# Mutating a minibinder against a fatty acid-binding protein

The starting design is an 80-residue minibinder that meets its target, a fatty acid-binding protein from Parasitiformes, with three helices, a long loop and its C-terminal tail.

Target sequence: MAAAFVGKWKLHESENFDEFLKALGVGLAWRKLGQTSKPTVEIKVEGDDWSIKTHTMLKTSELKFTLGKEFDEDRMDGSRVKSKVTLEDGKLVQKQSGDKEVTIVREVKDNALHVVCSIDDVVSTRKYLKE

Starting design: GSEDAERMAEDFEEFLRELKQMKSPEEKKREMKRFMNRLANFFSSQTGVPVFLEDDDFGDLDFDDNTGVIFDSQAKFIFQ

Backbone model:
């Protein structure tokens, strides 16, 4: 159910995110800066309209979309990509098109928000706990 | 959310504006290194976990007309 995603989530665990960012072309200096970050993610849902805000020490960003409708977004490699998000078997599946295809799958289970980022054969997993 | 974090965020936005006005790749590289070292010191002080940047850490950055856009985009996403 979409309602399970709603709330504020704090990063608790991160695995292989450096390799995911490296595969996306993010520079080493930026990756070093990001290693200590523990962002808060705030998710709100109204029907098919979603808002995912990410709060960090430096910036707040917001991703707004409607399920099933393609939208433009800025990606961390500096490119502007086409993105589409669907809800599939309780999982929020985001696909970013471009010169590199990226998939981000979000799922709530065991009171945790699990986020899996994939590019080629590189997979990163991040776990957020509800605040 | 502290006043220090708000000040750093304001300084970041000002730096982006300054970066757009810089003409030479060498000036952009020098000033980017300086600002990123300020960020490293800031994060070290806020988290208690040391972050140190070295000259070689900047070797994969391009310094062209799109440097400011890439810099801003990466700052948005690095901390997710």
């Amino acid at each position: 159910m979409a309602a399970a995603f709603v709330g504020k989530w704090k990063l608790h665990e991160s695995e292989n995110f450096d390799e995911f960012l490296k595969a996306l072309g993010v520079g080493l200096a930026w990756r070093k800066l990001g290693q200590t970050s523990k962002p808060t993610v705030e998710i709100k849902v109204e029907g098919d309209d979603w808002s995912i805000k990410t709060h960090t020490m430096l910036k707040t960003s917001e991703l707004k979309f409607t399920l099933g409708k393609e939208f433009d977004e800025d990606r961390m490699d500096g490119s502007r990509v086409k993105s589409k998000v669907t809800l599939e078997d309780g999982k929020l599946v985001q696909k970013q098109s471009g010169d590199k295809e990226v998939t981000i799958v979000r799922e709530v289970k065991d009171n945790a928000l699990h986020v899996v980022c994939s590019i080629d054969d590189v997979v990163s997993t991040r776990k957020y706990l509800k605040e | 959310g502290s006043e220090d974090a708000e000040r750093m965020a304001e300084d970041f936005e000002e730096f982006l504006r300054e970066l757009k006005q810089m003409k030479s790749p060498e000036e952009k590289k020098r000033e980017m290194k300086r600002f990123m070292n300020r960020l490293a010191n800031f994060f070290s002080s806020q988290t208690g976990v040391p972050v140190f940047l070295e000259d070689d850490d900047f070797g994969d950055l391009d310094f062209d007309d799109n440097t400011g856009v890439i810099f801003d985009s990466q700052a948005k996403f690095i901390f997710q």

Binder helix 1 lies against the target loop bearing L58 and K59, and helix 2 covers target A29, W30, L33, M57 and L58. The long loop runs beside the target helix that carries K32. Helix 3 reaches target W30, K59 and D74 to M76, and the tail extends to target S37, T54 and R126.

All structures and changes in binding described here are computed, and none has been checked by experiment. Each design is made from, and compared with, the best one so far, called the template. Mutations always refer to the binder.

## 1. F58L+Q74S

If you make F58L+Q74S in this binder, predicted binding goes down. Leucine at binder position 58 still touches target A29, but serine at 74 gives up glutamine's hydrogen bond to target W30 and its contact with target M76. The binder's long loop also loses contacts at V51 and D60, so either mutation could be responsible.

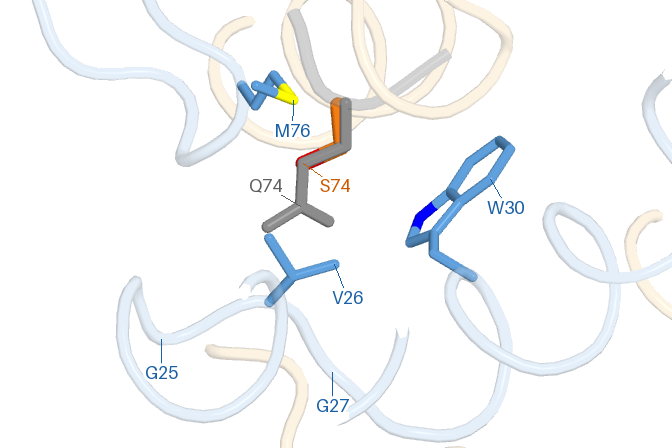
Q74S near target W30 and M76, with the old side chain in gray, the new one in orange and target residues in blue. In every panel, a dashed line is a polar contact in that particular model; a bond that most other predictions lack is treated as absent in the text.

## 2. F79L+Q80M

According to the structural model, F79L+Q80M leaves binding about the same, and the template stands. Binder residue 79 stays on target T56 but trades its other neighbours for target T54, K59 and S61. Residue 80 keeps its backbone hydrogen bond to target R126. The tail seems able to settle differently with these nonpolar side chains.

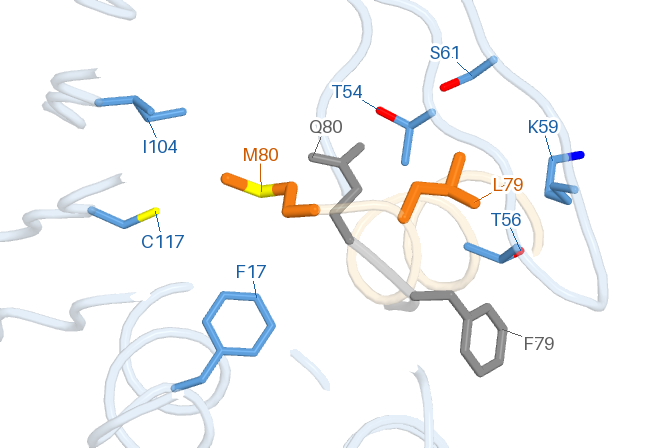
F79L+Q80M with target T54, T56, K59, S61 and I104.

## 3. Q74N+I78V

The Q74N+I78V substitutions enhance predicted affinity, and this design becomes the template. Both side chains are one carbon shorter and still rest on target W30, although the hydrogen bond to it disappears, along with their contacts to target M76 and V26. These losses do not explain the gain, but they suggest that the hydrogen bond, also lost in design 1, is dispensable.

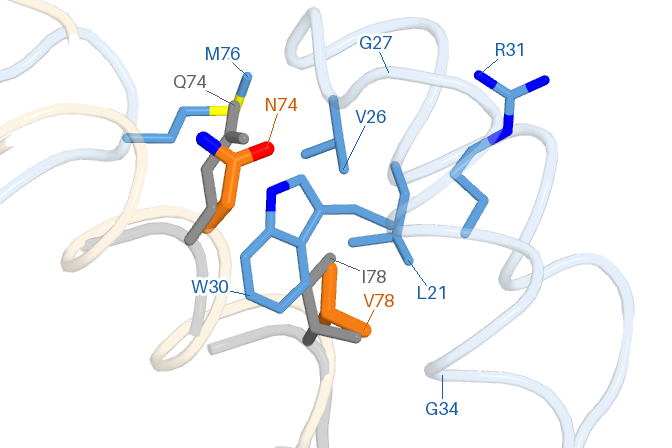
Q74N+I78V with target V26, W30 and M76.

## 4. A9K+F43L+S73L

With A9K+F43L+S73L, predicted binding goes up, and all three mutations are carried forward. Lysine at binder position 9 lies along target M57 and L58, where alanine only grazed the latter. Leucine at 43 keeps the same partners, while leucine at 73 exchanges a hydrogen bond to the target R75 backbone for contact with target D74. Added nonpolar contact may account for the gain, though no single mutation can be credited.

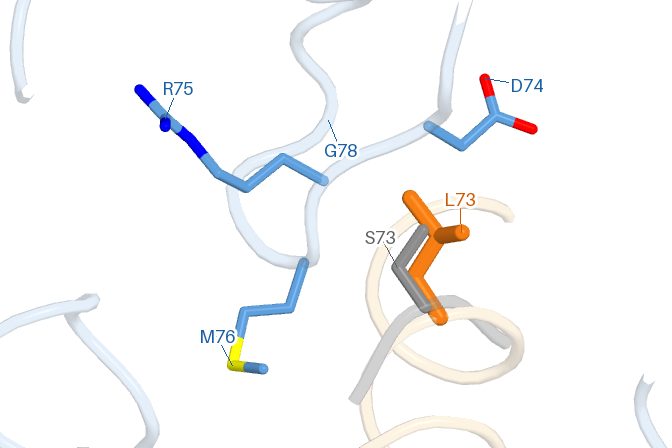
S73L beside target D74, R75 and M76.

## 5. F79Y+Q80S

In the structural model, F79Y+Q80S decreases binding. Tyrosine occupies much the same site as phenylalanine but loses contact with target L33 and the backbone hydrogen bond to target S37. Serine at 80 gives up hydrogen bonds to target S61 and R126, its backbone bonding to target Y128 instead. The tail is probably less well anchored, and the pair is dropped.

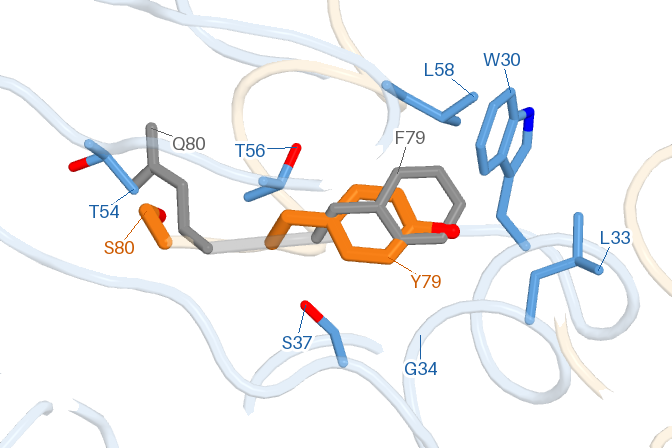
F79Y+Q80S among target W30, L33, S37, T54 and T56.

## 6. F77L+Q80R

The F77L+Q80R pair reduces predicted affinity and is not kept. Leucine at 77 stays on target R75 and M76 but no longer reaches target D74. Arginine at 80 loses the hydrogen bond to target S61 and brings a positive charge close to target R106. Repulsion is a plausible cause, although the two mutations are not separated here.

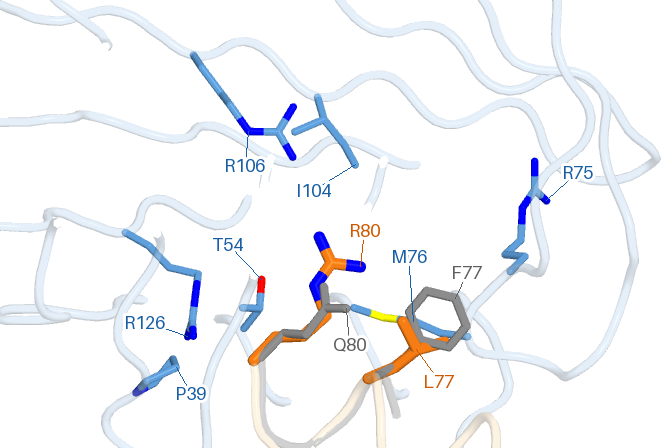
F77L+Q80R with target R75, M76, R106 and R126.

## 7. E54P+K76D

If you make E54P+K76D, predicted binding falls sharply. Proline adds contact with target L28 and A29, and aspartate at 76 forms a salt bridge with target K59. However, binder E13 loses its own bridge to that lysine, and binder F12 loses touch with it too. The new acid may compete with helix 1 for the same partner, or proline may strain the loop.

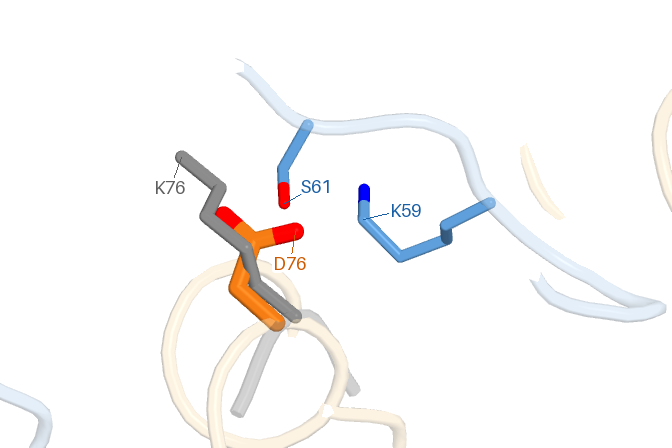
K76D beside target K59 and S61.

## 8. A5Q+G68A

According to the model, A5Q+G68A increases binding, giving a new template. Glutamine at 5 rests against target M57, which alanine scarcely reached. Binder residue 68 has no stable target contact before or after, so any benefit there is probably indirect, perhaps because alanine supports helix 3 better than flexible glycine does.

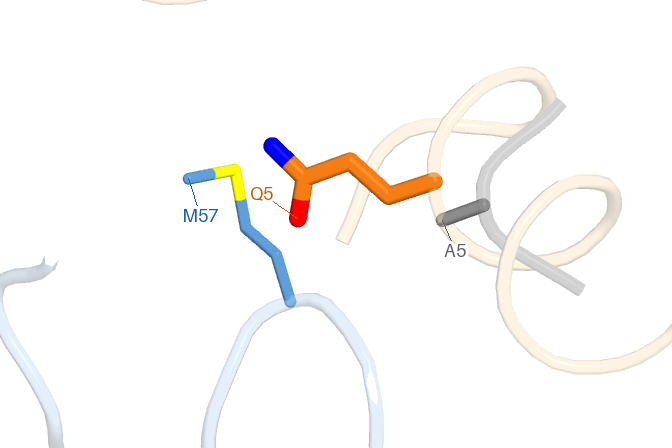
A5Q next to target M57.

## 9. Q5S+L39M+F77L

The Q5S+L39M+F77L substitutions enhance computed affinity and are carried forward. Serine at 5 adds a hydrogen bond to the target M57 backbone, and binder K9 gains hydrogen bonds to target T56 and T60. Methionine at 39 extends to target W30. Residue 77 leaves the charged target D74 and R75 for nonpolar L24 and V26, a natural setting for leucine. F77L also appears in design 6 without this shift, so its placement seems to depend on the rest of the sequence.

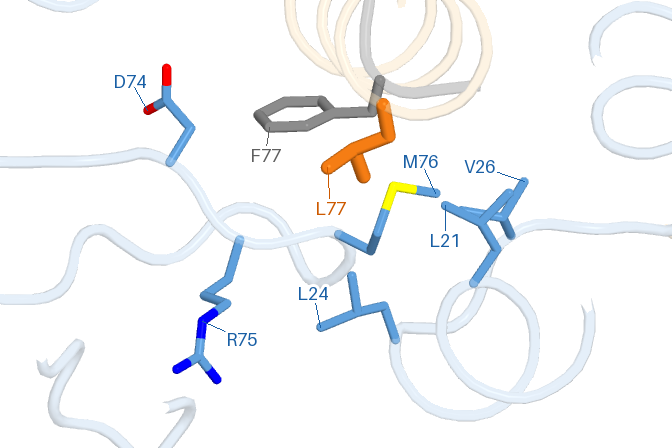
F77L with target L24, V26, D74, R75 and M76.

## 10. V51E+F71L

With V51E+F71L, modelled binding drops steeply, and the template is unchanged. Glutamate at 51 leaves target L33 and lies against target K32 without forming a salt bridge. Leucine at 71 still meets target W30 but has no ring to set against the indole. Either change could weaken the nonpolar cover of this target helix.

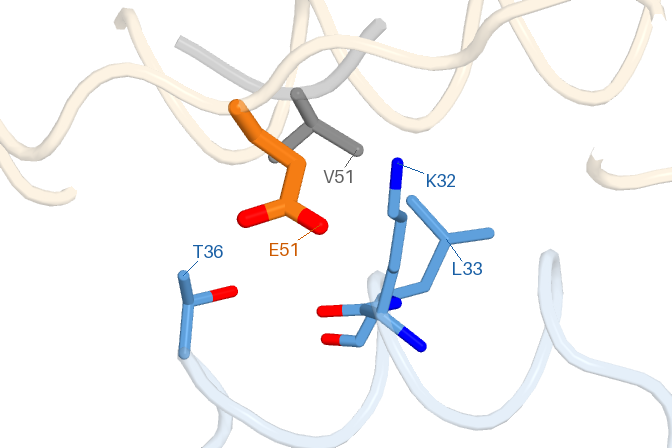
V51E near target K32, L33 and T36.

## 11. V78N+F79W

The structural model indicates that V78N+F79W greatly decreases binding. Polar asparagine at 78 abandons target W30 and G34 and makes only glancing contacts elsewhere. Tryptophan at 79 keeps target L33 and G34 but loses T56, L58 and K59. Binder I70, L73 and N74 also come away from target M76, suggesting that added polarity, added bulk or both unseat helix 3.

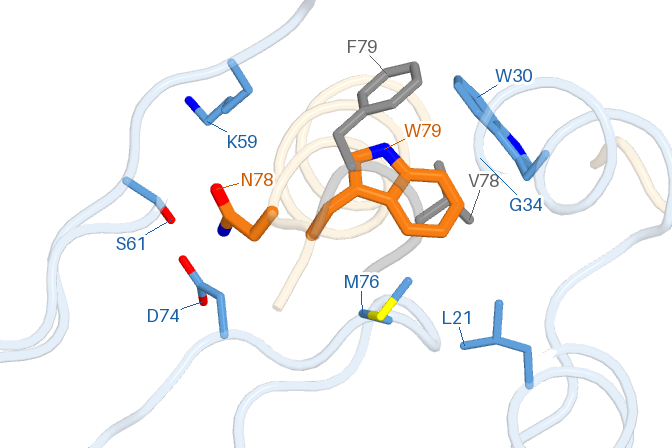
V78N+F79W with target W30, G34, K59 and M76.

## 12. F12Y+M36I+L77V

The F12Y+M36I+L77V combination reduces predicted affinity. Tyrosine at 12 remains on target K59, but the salt bridge from neighbouring binder E13 disappears. Isoleucine at 36 loses target A29, and valine at 77 exchanges target L24 and V26 for L21. The shorter, beta-branched side chains may fit their nonpolar patches less well.

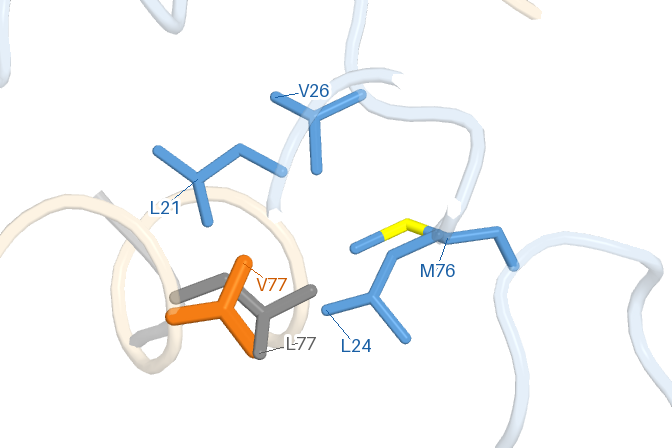
L77V among target L21, L24, V26 and M76.

## 13. E13A+F42M+L73G

If you make E13A+F42M+L73G, binding is expected to go down markedly. Alanine at 13 removes the salt bridge to target K59, methionine at 42 loses target L58, and glycine at 73 gives up nearly all contact with target D74 to M76. Binder S5 and K9 also lose their hydrogen bonds to the target backbone. With all three helices affected, the cost cannot be assigned to one mutation.

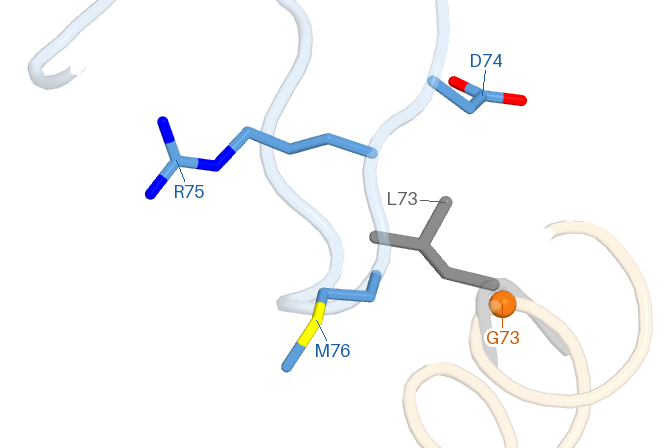
L73G beside target D74, R75 and M76.

## 14. V69L+F71E

According to the model, V69L+F71E strongly decreases binding. Leucine at 69 touches target D74 just as valine does. Glutamate at 71 replaces ring-to-ring contact with a hydrogen bond to target W30. That bond probably cannot repay the lost aromatic surface and the cost of stripping water from a charge, though F71E is not tested alone.

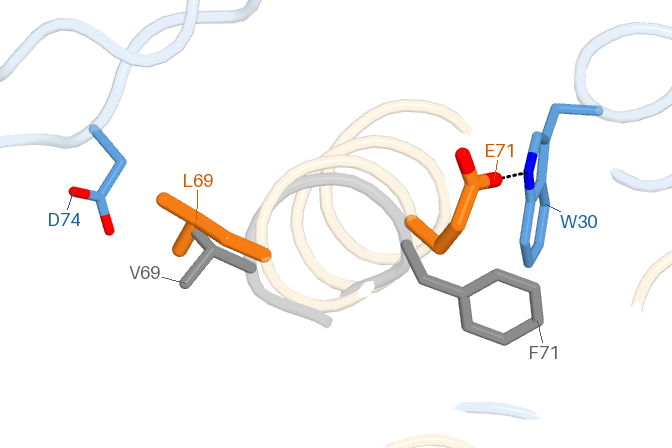
V69L+F71E with target W30 and D74.

## 15. L43I+F79H+Q80G

The L43I+F79H+Q80G substitutions lower computed affinity. Isoleucine at 43 keeps leucine's partners and adds target M57. Histidine at 79 forms hydrogen bonds to target S37 and T56 but loses L33, G34 and K59, while glycine at 80 loses the backbone bond to target R126. The new polar contacts apparently fall short of what the tail gives up.

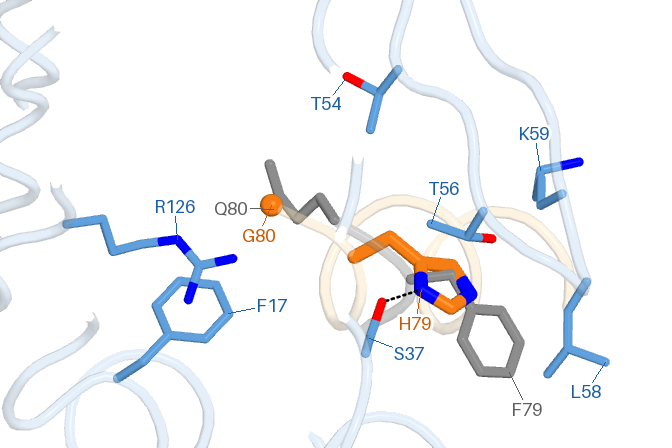
F79H+Q80G with target F17, S37, T56, L58 and R126.

## 16. M36Q+L53E+F79Y

With M36Q+L53E+F79Y, predicted binding goes far down. The binder cannot be placed reliably on the target, so its new contacts are unknown. In the template, all three residues touch target L33, and binder M36 and L53 also cover target A29. Making them more polar together plausibly disrupts a shared hydrophobic patch.

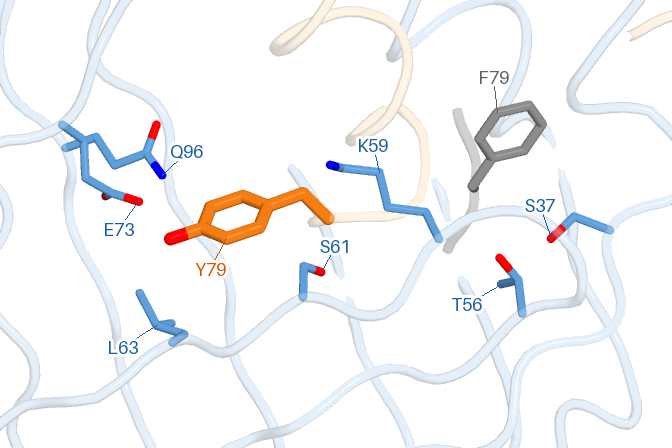
F79Y, laid onto the template's pose, near target S37, T56, K59 and S61.

## 17. Q46E+L73A

In the structural model, Q46E+L73A leaves binding essentially unaffected, and the template is retained. Glutamate at 46 stays against target M57. Alanine at 73 keeps target D74 but loses R75 and M76, while binder N74 gains a hydrogen bond to the target M76 backbone, which may compensate. A large side chain at 73 appears unnecessary in this context.

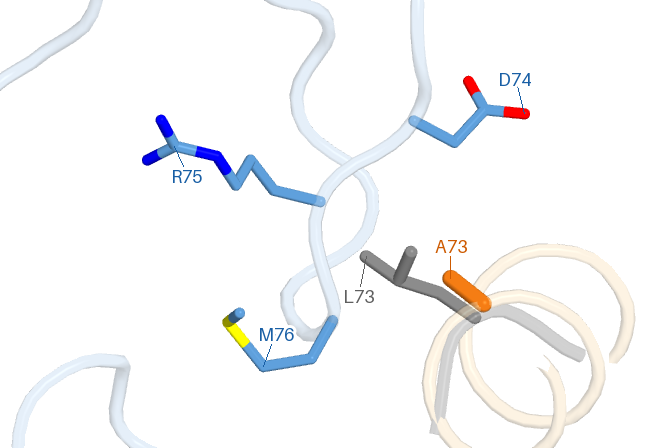
L73A beside target D74, R75 and M76.

## 18. L43Y+L53I+F71L

The L43Y+L53I+F71L combination greatly reduces predicted affinity. Tyrosine at 43 shifts from target L58 to M57, and isoleucine at 53 loses target K32 and L33. Leucine at 71 still touches target W30. F71L also accompanies a large drop in design 10, which points to a role for the ring without isolating it.

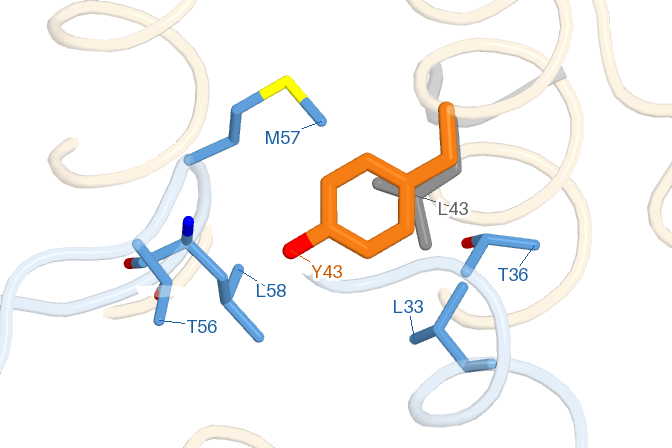
L43Y among target L33, T36, M57 and L58.

## 19. K76R+F79Y

If you make K76R+F79Y, predicted binding goes down, and neither mutation is kept. Arginine at 76 leaves target K59 and forms a salt bridge with target D74. Tyrosine at 79 forms a hydrogen bond to the target L33 backbone but no longer nestles against that residue or target K59. As in design 5, the added hydroxyl may suit this site poorly.

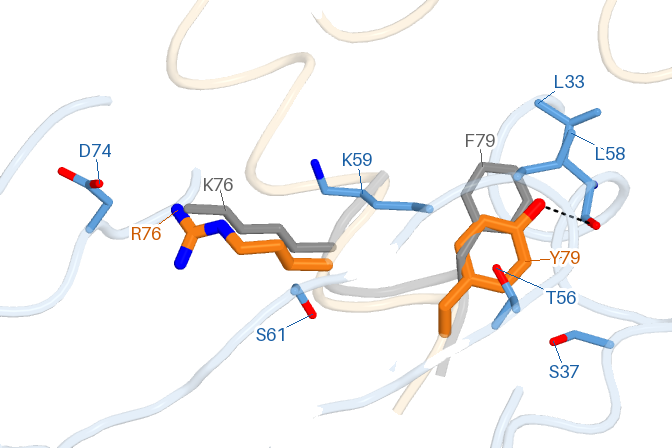
K76R+F79Y with target L33, S37, K59, S61 and D74.

## The best design and what the target favors

The best design overall is design 9, which is predicted to bind far better than the start. It carries A5S+A9K+L39M+F43L+G68A+S73L+Q74N+F77L+I78V, accumulated through designs 3, 4, 8 and 9.

Final sequence: GSEDSERMKEDFEEFLRELKQMKSPEEKKREMKRFMNRMANFLSSQTGVPVFLEDDDFGDLDFDDNTAVIFDLNAKLVFQ

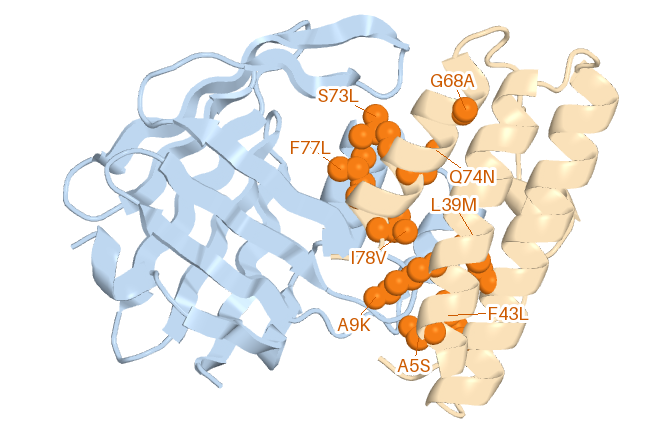
The final complex, with the target in pale blue, the binder in pale orange and side chains that differ from the start as orange spheres.

The predictions favor a broad nonpolar surface over target A29, W30, L33 and L58. Binder M36, M39, F42 and L43 supply it from helix 2, V51 and L53 from the loop, and F71, V78 and F79 from helix 3 and the tail. Position 71 appears to prefer phenylalanine. Position 79 accepts phenylalanine or, in the starting background, leucine, whereas every design with tyrosine, histidine or tryptophan there fares worse. Leucine at 77 can extend the surface to target L24 and V26.

Around this core, the favored polar contacts are hydrogen bonds from binder S5 and K9 to the target stretch from T56 to T60, salt bridges from binder E13 and D72 to target K59, and another from binder D57 to target K32. The backbone of binder residue 80 holds target R126, with either glutamine or methionine as the side chain. Binder positions 46 and 73 allow some latitude, tolerating glutamate and alanine together.

The predictions argue against polar or charged residues in the nonpolar core, glycine at binder position 73 or 80, a positive charge near target R106, and an extra acid competing for target K59. Because mutations always come in groups, each preference is an inference. Across the designs, however, a new hydrogen bond or salt bridge repeatedly fails to improve predicted binding when nonpolar contact is lost along with it.